A minibinder against an HxlR family transcriptional regulator

The starting design is an 88-residue helical minibinder that sets its first two helices against an HxlR family transcriptional regulator from Actinomycetes. All structures and binding changes here are computed, not measured.

Target: MATPKLVDSTCSIARSLGVLGERWTFLILREALTGKTRFAQFRDALRIAPDVLTARLATLVEYGVLTREPYQEPGSRPRDAYHLTDAGRELDIALGALQQWGDRYLPRPEGPTVERRTRTDDRPVHVGYVDGSGREVPLDDVAANRTAAYPVD

Starting design: SEADEDAIRRVRANILGLVELFDEGDDTEEDLEYARRRIAELAEESSYGKALRQLVRNLKKDPEGTVDQLKDADFEELAELVEEIGAQ

Computed backbone of the complex, before any changes:
């Protein structure tokens, strides 16, 4: 019996998990955000099995998180490089949320290994909810409400 | 079947991963052994068992030639090539 694909769900979280919900996927994105583009760079950074890496990269290209672009050095075989799209770069916010949760609830004695800071004046930043005026809203004041698009029976 | 389709999909992922690594020019023996082991496991899980065991032998004898034979195949073409490997 076939299970419906997550990417076809009415739930946006479920659709996102259809693209991002496999092991390794967020770690691949982390490496892409640091500038890695070649298959071997991802494999070496993550010690990820090549068949798993192939499958994850293919999904990320299929759903527009990465592009796959030909790259050839003189005297070498053609190969592909994988580049973040604008949609892919926006996932930095999701990685930041995962990191700050992990730093807080799964801490190491050495503390966090990465900080996010503004480029312009080196101020620390974190992931949070902001309203239409750009003010951060405390988590316990954020409500998640159904819209008219929510499925009825 | 779903298991057979999954086996072909995973064989394809293994072949394409090896293509990427061959292009880097590095020693790939560890990666070849991993790929052979994964394909052997898939032989136990699908109706392609005989064919996939022969594919493992081909990867041991002539890894680059075997990869070159298979690297451009889409899903249906790869299923046909795997069956041909099993029929020889």
């Amino acid at each position: 019996m076939a299970t419906p694909k997550l990417v076809d769900s009415t739930c946006s979280i479920a659709r996102s998990l259809g693209v991002l919900g496999e092991r390794w996927t967020f770690l691949i994105l982390r490496e892409a955000l640091t500038g890695k583009t070649r298959f071997a760079q991802f494999r070496d950074a993550l010690r990820i099995a090549p068949d798993v890496l192939t499958a994850r990269l293919a999904t990320l290209v299929e759903y527009g998180v990465l592009t796959r672009e030909p790259y050839q050095e003189p005297g070498s075989r053609p190969r592909d490089a994988y580049h973040l799209t604008d949609a892919g770069r926006e996932l930095d916010i999701a990685l930041g949320a995962l990191q700050q949760w992990g730093d807080r609830y799964l801490p190491r004695p050495e503390g966090p290994t990465v900080e996010r800071r503004t480029r312009t004046d080196d101020r620390p930043v974190h992931v949070g909810y902001v309203d239409g005026s750009g003010r951060e809203v405390p988590l316990d004041d954020v409500a998640a409400n159904r819209t008219a698009a929510y499925p009825v029976d | 079947s779903e298991a057979d389709e999954d086996a072909i999909r995973r064989v394809r992922a293994n072949i394409l991963g090896l293509v990427e690594l061959f292009d880097e020019g590095d020693d790939t023996e560890e990666d070849l052994e991993y790929a052979r082991r994964r394909i052997a496991e898939l032989a136990e899980e699908s109706s392609y068992g005989k064919a996939l065991r022969q594919l493992v032998r081909n990867l041991k004898k002539d890894p680059e030639g075997t990869v070159d034979q298979l690297k451009d195949a889409d899903f249906e073409e790869l299923a046909e090539l795997v069956e041909e490997i099993g029929a020889q």

Along binder helix 1, A13, N14, L16 and G17 cover target D51 and T54. Binder E20 and L21 lie against target F39, while binder D23 and E24 form salt bridges with target R77 and R79, respectively. From helix 2, binder D31 pairs with target R43, and binder Y34 and R38 converge on target D51. Each mutant is built on and compared with the template, meaning the best design so far.

Mutant 1. With E to M at position 20, predicted affinity falls. The glutamate rests on target F39 and hydrogen bonds to target Y82, near the like charge of target D80. Methionine removes that repulsion but is a poor hydrogen bond partner, and the mutant has no reliable placement.

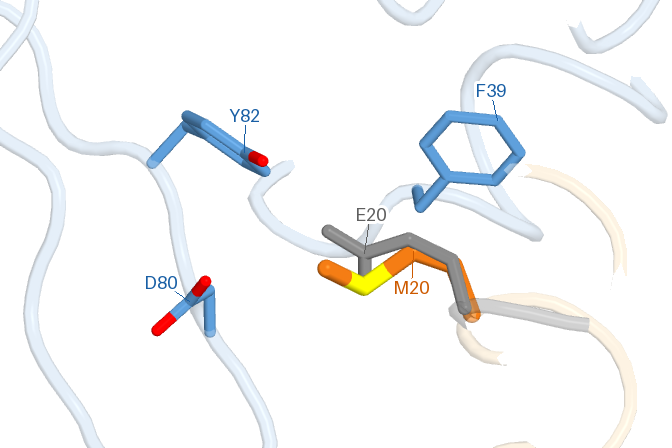
E to M at position 20 near target F39, D80 and Y82, with the old side chain gray, the new one orange and target residues blue. Each close-up shows one of several predicted models, with close polar atoms joined by dashes; some don't hold up in repeat predictions, and the text doesn't count them.

Mutant 2. E to A at position 20 is predicted to disfavor binding. The docking is uncertain, but alanine presumably gives up both the bond to target Y82 and much of the contact with target F39.

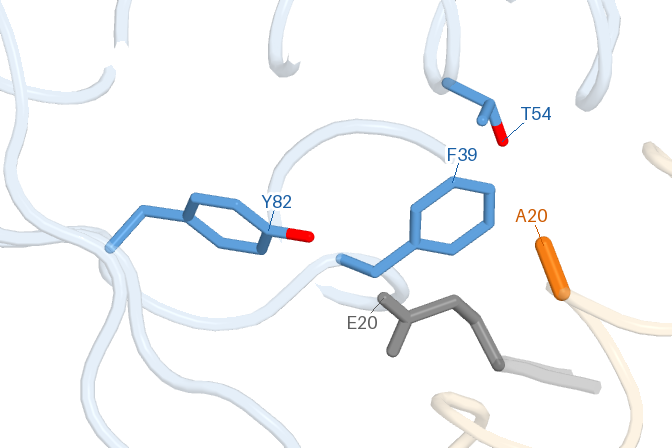
E to A at position 20, with target F39, T54 and Y82.

Mutant 3. G to W at position 17 sends computed binding down. The glycine backbone comes close enough to hydrogen bond to target T54, probably leaving no room for an indole ring. No dependable complex emerges to confirm this.

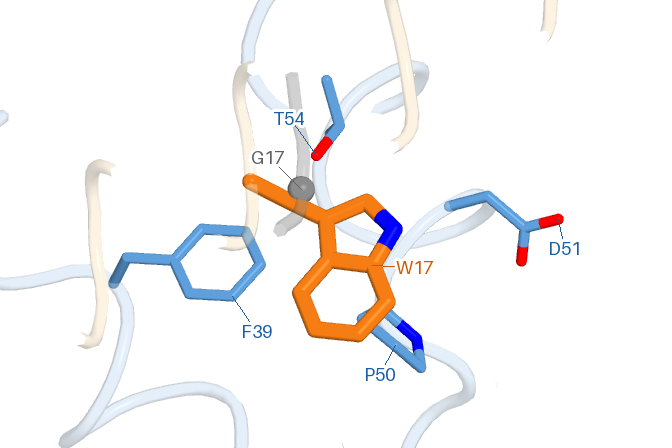
G to W at position 17, with target F39, P50, D51 and T54.

Mutant 4. Given E to Q at position 24, the binder's hold is expected to loosen. The glutamate touches target A40 and pairs with target R79. Glutamine is similar in size but neutral, which suggests that the charge matters, although the new contacts are unresolved.

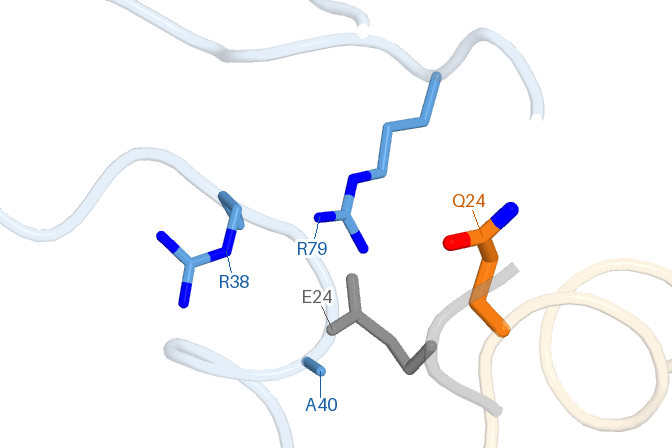
E to Q at position 24, laid onto the template's pose, with target R38, A40 and R79.

Mutant 5. The effect of E to W at position 20 on modelled binding is negative. A ring might seem to suit target F39 and Y82, yet the binder finds no convincing seat. Aromatic bulk apparently cannot replace the carboxylate.

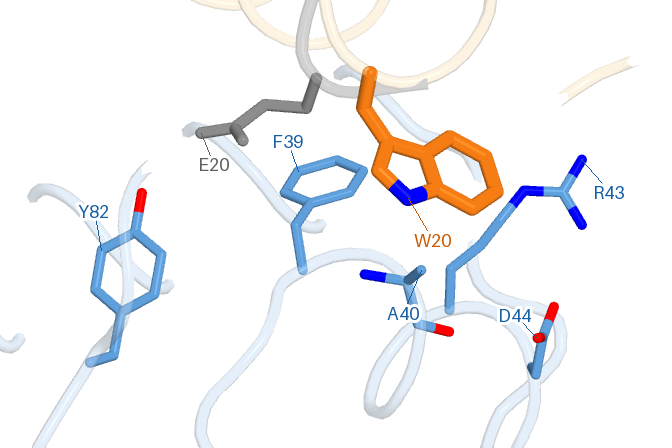
E to W at position 20, with target F39, A40, R43, D44 and Y82.

Mutant 6. Now take V to A at position 19: it is predicted to bind far better, and it becomes the template. Neither residue keeps contact with the target, but the neighbors adjust. Binder L21 shifts from target P50 to R43, and binder E24 trades its salt bridge to target R79 for one to target R38, adding a hydrogen bond to the backbone of target F39. Alanine suits a helix better than beta-branched valine, so it may help helix 1 settle.

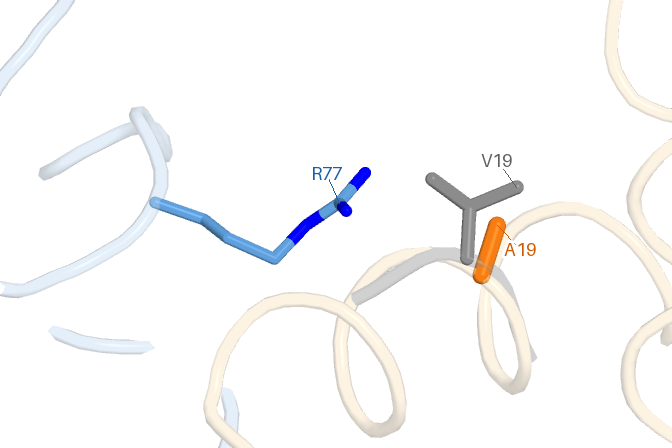
V to A at position 19, with target R77.

Mutant 7. For E to K at position 20, predicted affinity falls sharply. In this template the glutamate also forms a salt bridge with target R68. Lysine would face that arginine with a like charge, plausibly outweighing any attraction to target D80, though its placement is uncertain.

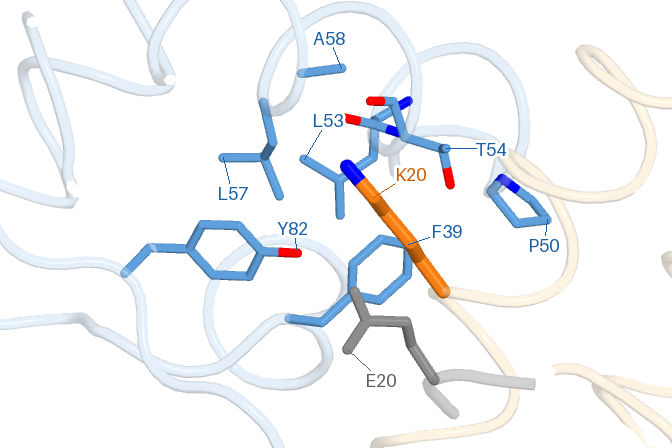
E to K at position 20, laid onto the template's pose, with target residues including F39, T54 and Y82.

Mutant 8. N to R at position 14 strongly disfavors modelled binding. The asparagine lies against target D51 and hydrogen bonds to it. Arginine could in principle pair with that aspartate, but binder R38 already does, so crowding and repulsion are possible. No trustworthy structure settles the matter.

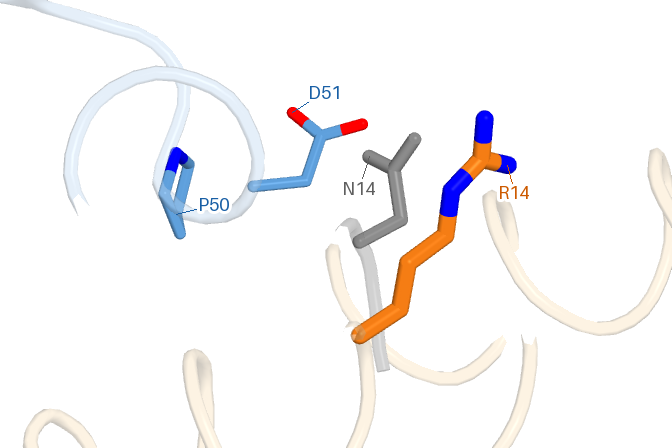
N to R at position 14, with target P50 and D51.

Mutant 9. E to D at position 20 brings predicted binding down. Aspartate still touches target F39 and stays near target D80, but loses the links to target R68 and Y82. Being one methylene shorter, it seems to pay for the charge without reaching its partners.

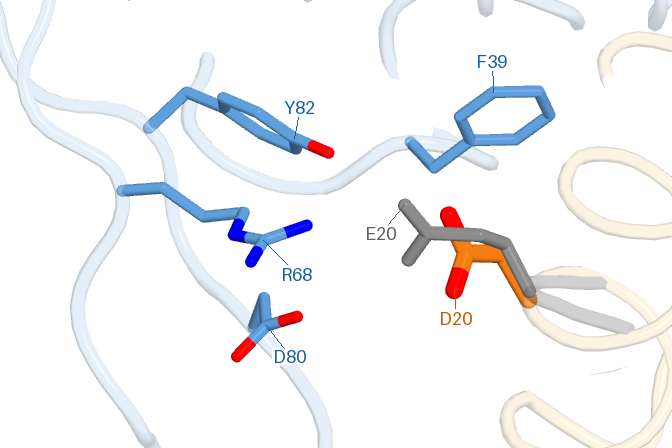
E to D at position 20, with target F39, R68, D80 and Y82.

Mutant 10. With E to M at position 20 and E to W at position 24, the hold is expected to loosen greatly. Two carboxylates go: one engages target R68 and Y82, the other target R38 and the backbone of target F39 and A40. The complex is poorly defined, and the loss cannot be divided between the mutations.

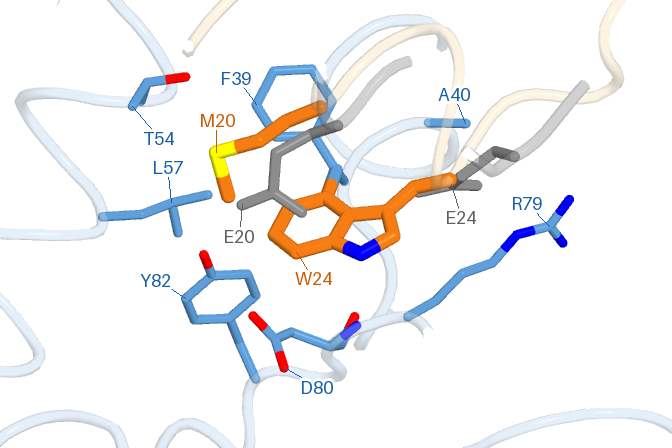
E to M at position 20 and E to W at position 24, with target residues including F39, A40, R79 and Y82.

Mutant 11. The computed effect of E to I at position 20 is negative. Isoleucine keeps contact with target F39, and binder D23 gains a backbone hydrogen bond to target R79. These apparently do not repay the lost bonds to target R68 and Y82.

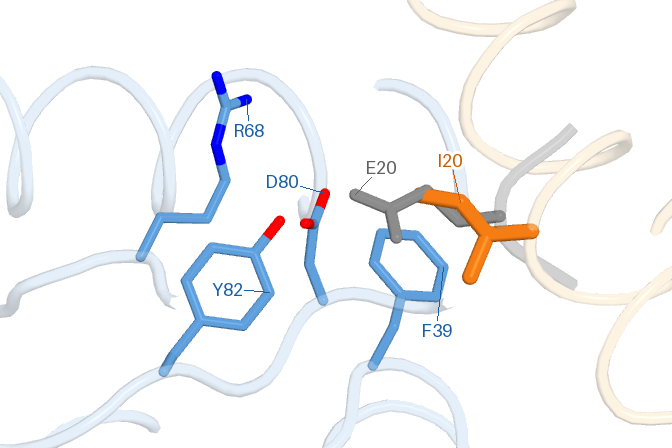
E to I at position 20, with target F39, R68, D80 and Y82.

Mutant 12. Now take L to Y at position 21: it is predicted to bind far worse. Leucine nestles among target F39, A40 and R43. The larger, stiffer tyrosine may not fit there, and the binder cannot be placed with confidence.

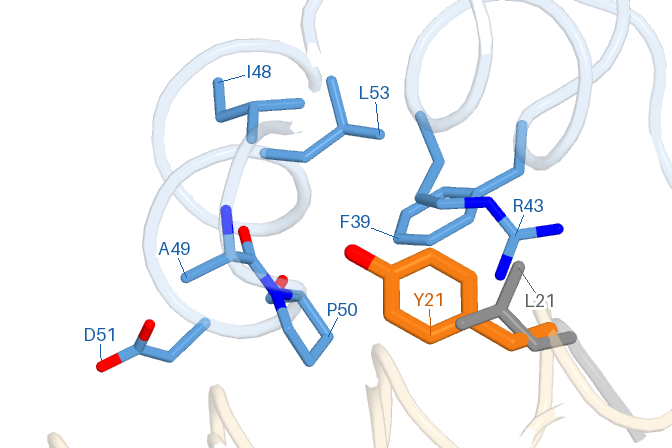
L to Y at position 21, laid onto the template's pose, with target residues including F39, R43 and P50.

Mutant 13. For A to L at position 13, predicted affinity rises, and this mutant becomes the template. Leucine keeps alanine's packing against target D51 and T54 and extends to target A55. The added nonpolar contact probably outweighs the loss of this position's backbone hydrogen bond to target T54.

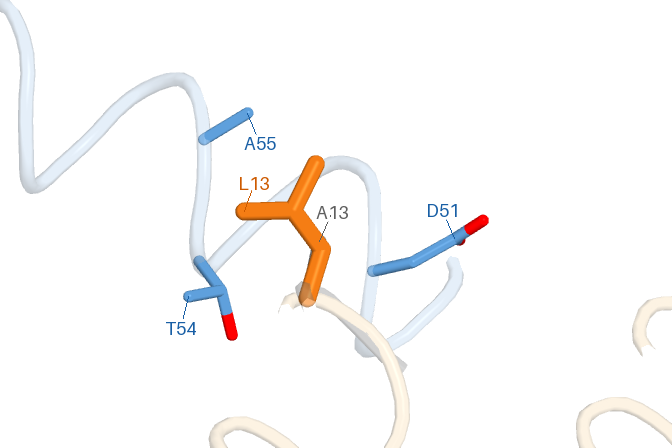
A to L at position 13, with target D51, T54 and A55.

Mutant 14. G to I at position 17, together with Y to K at position 34, strongly disfavors modelled binding, and no clear docking remains. Isoleucine may obstruct the close approach to target T54. Lysine removes a tyrosine that covers target A49, P50 and D51 and hydrogen bonds to the last. Either mutation, or both, could be responsible.

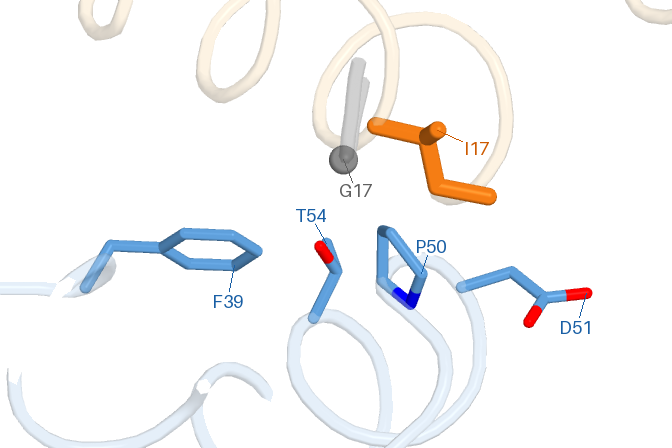
G to I at position 17, with target F39, P50, D51 and T54.

Mutant 15. F to E at position 22 sends computed binding far down. Phenylalanine only grazes target R77, and glutamate makes no lasting contact. Binder L21 regains target P50, while binder D26 loses both its salt bridge to target R43 and its proximity to target D44. These shifts hardly explain so large a drop; the ring may instead support the binder's own fold.

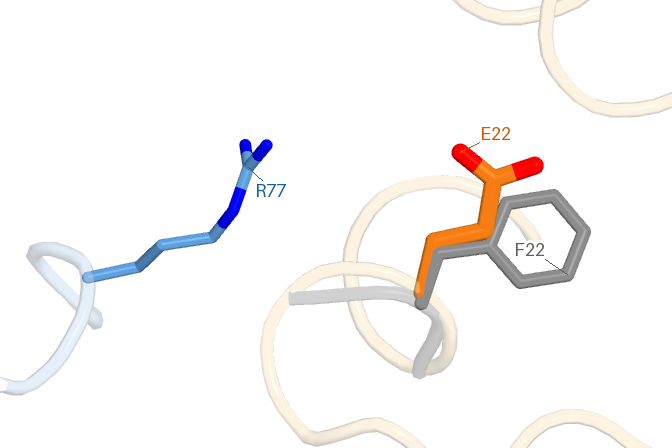
F to E at position 22, with target R77.

Mutant 16. Given D to E at position 26 and D to V at position 27, the hold is expected to tighten, and both loop mutations are kept. Binder E26 rests on target A40 and makes a backbone hydrogen bond to target R43 in place of the salt bridge, still near target D44. Binder D27 brushes target R43, whereas V27 has no consistent partner. Elsewhere, binder L21 picks up target P50, binder E24 shifts its packing from target A40 to F39, and binder K71 nears the like charge of target R77. Better packing may explain the gain, but neither mutation is tested alone.

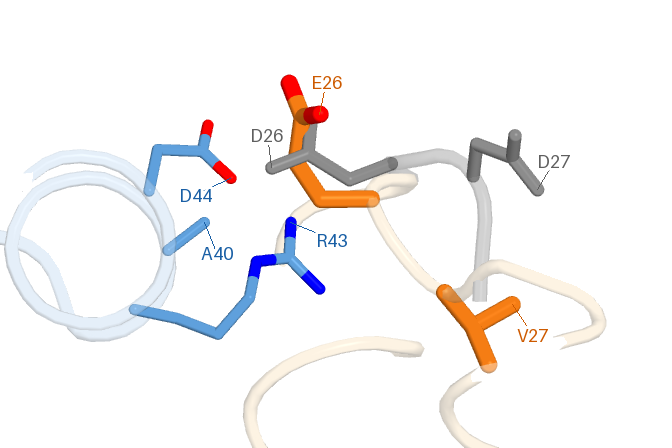
D to E at position 26 and D to V at position 27, with target A40, R43 and D44.

Mutant 16 is the best design overall. It carries L13, A19, E26 and V27, has a confidently modelled interface, and is predicted to bind far better than the start.

Final design: SEADEDAIRRVRLNILGLAELFDEGEVTEEDLEYARRRIAELAEESSYGKALRQLVRNLKKDPEGTVDQLKDADFEELAELVEEIGAQ

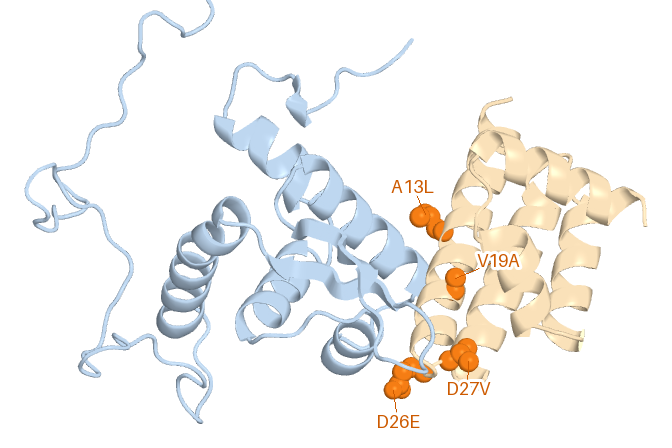
The final complex, with the target pale blue, the binder pale orange and side chains that differ from the start as orange spheres.

For this target, the predictions favor a closely seated helix with acidic side chains facing the target's arginines. Binder position 20 prefers glutamate, long enough to reach target R68 and Y82, and position 24 prefers glutamate against the backbone of target F39 and A40. Leucines at binder positions 13 and 21 supply packing, with glycine at 17 beside target T54. Binder N14, Y34 and R38 surround target D51, and the binder's loop does better with E26 and V27 together. Away from direct contact, alanine at 19 and phenylalanine at 22 are favored. The predictions argue against bulk at 17, tyrosine at 21, arginine at 14, an acid at 22, and replacing the glutamate at either 20 or 24.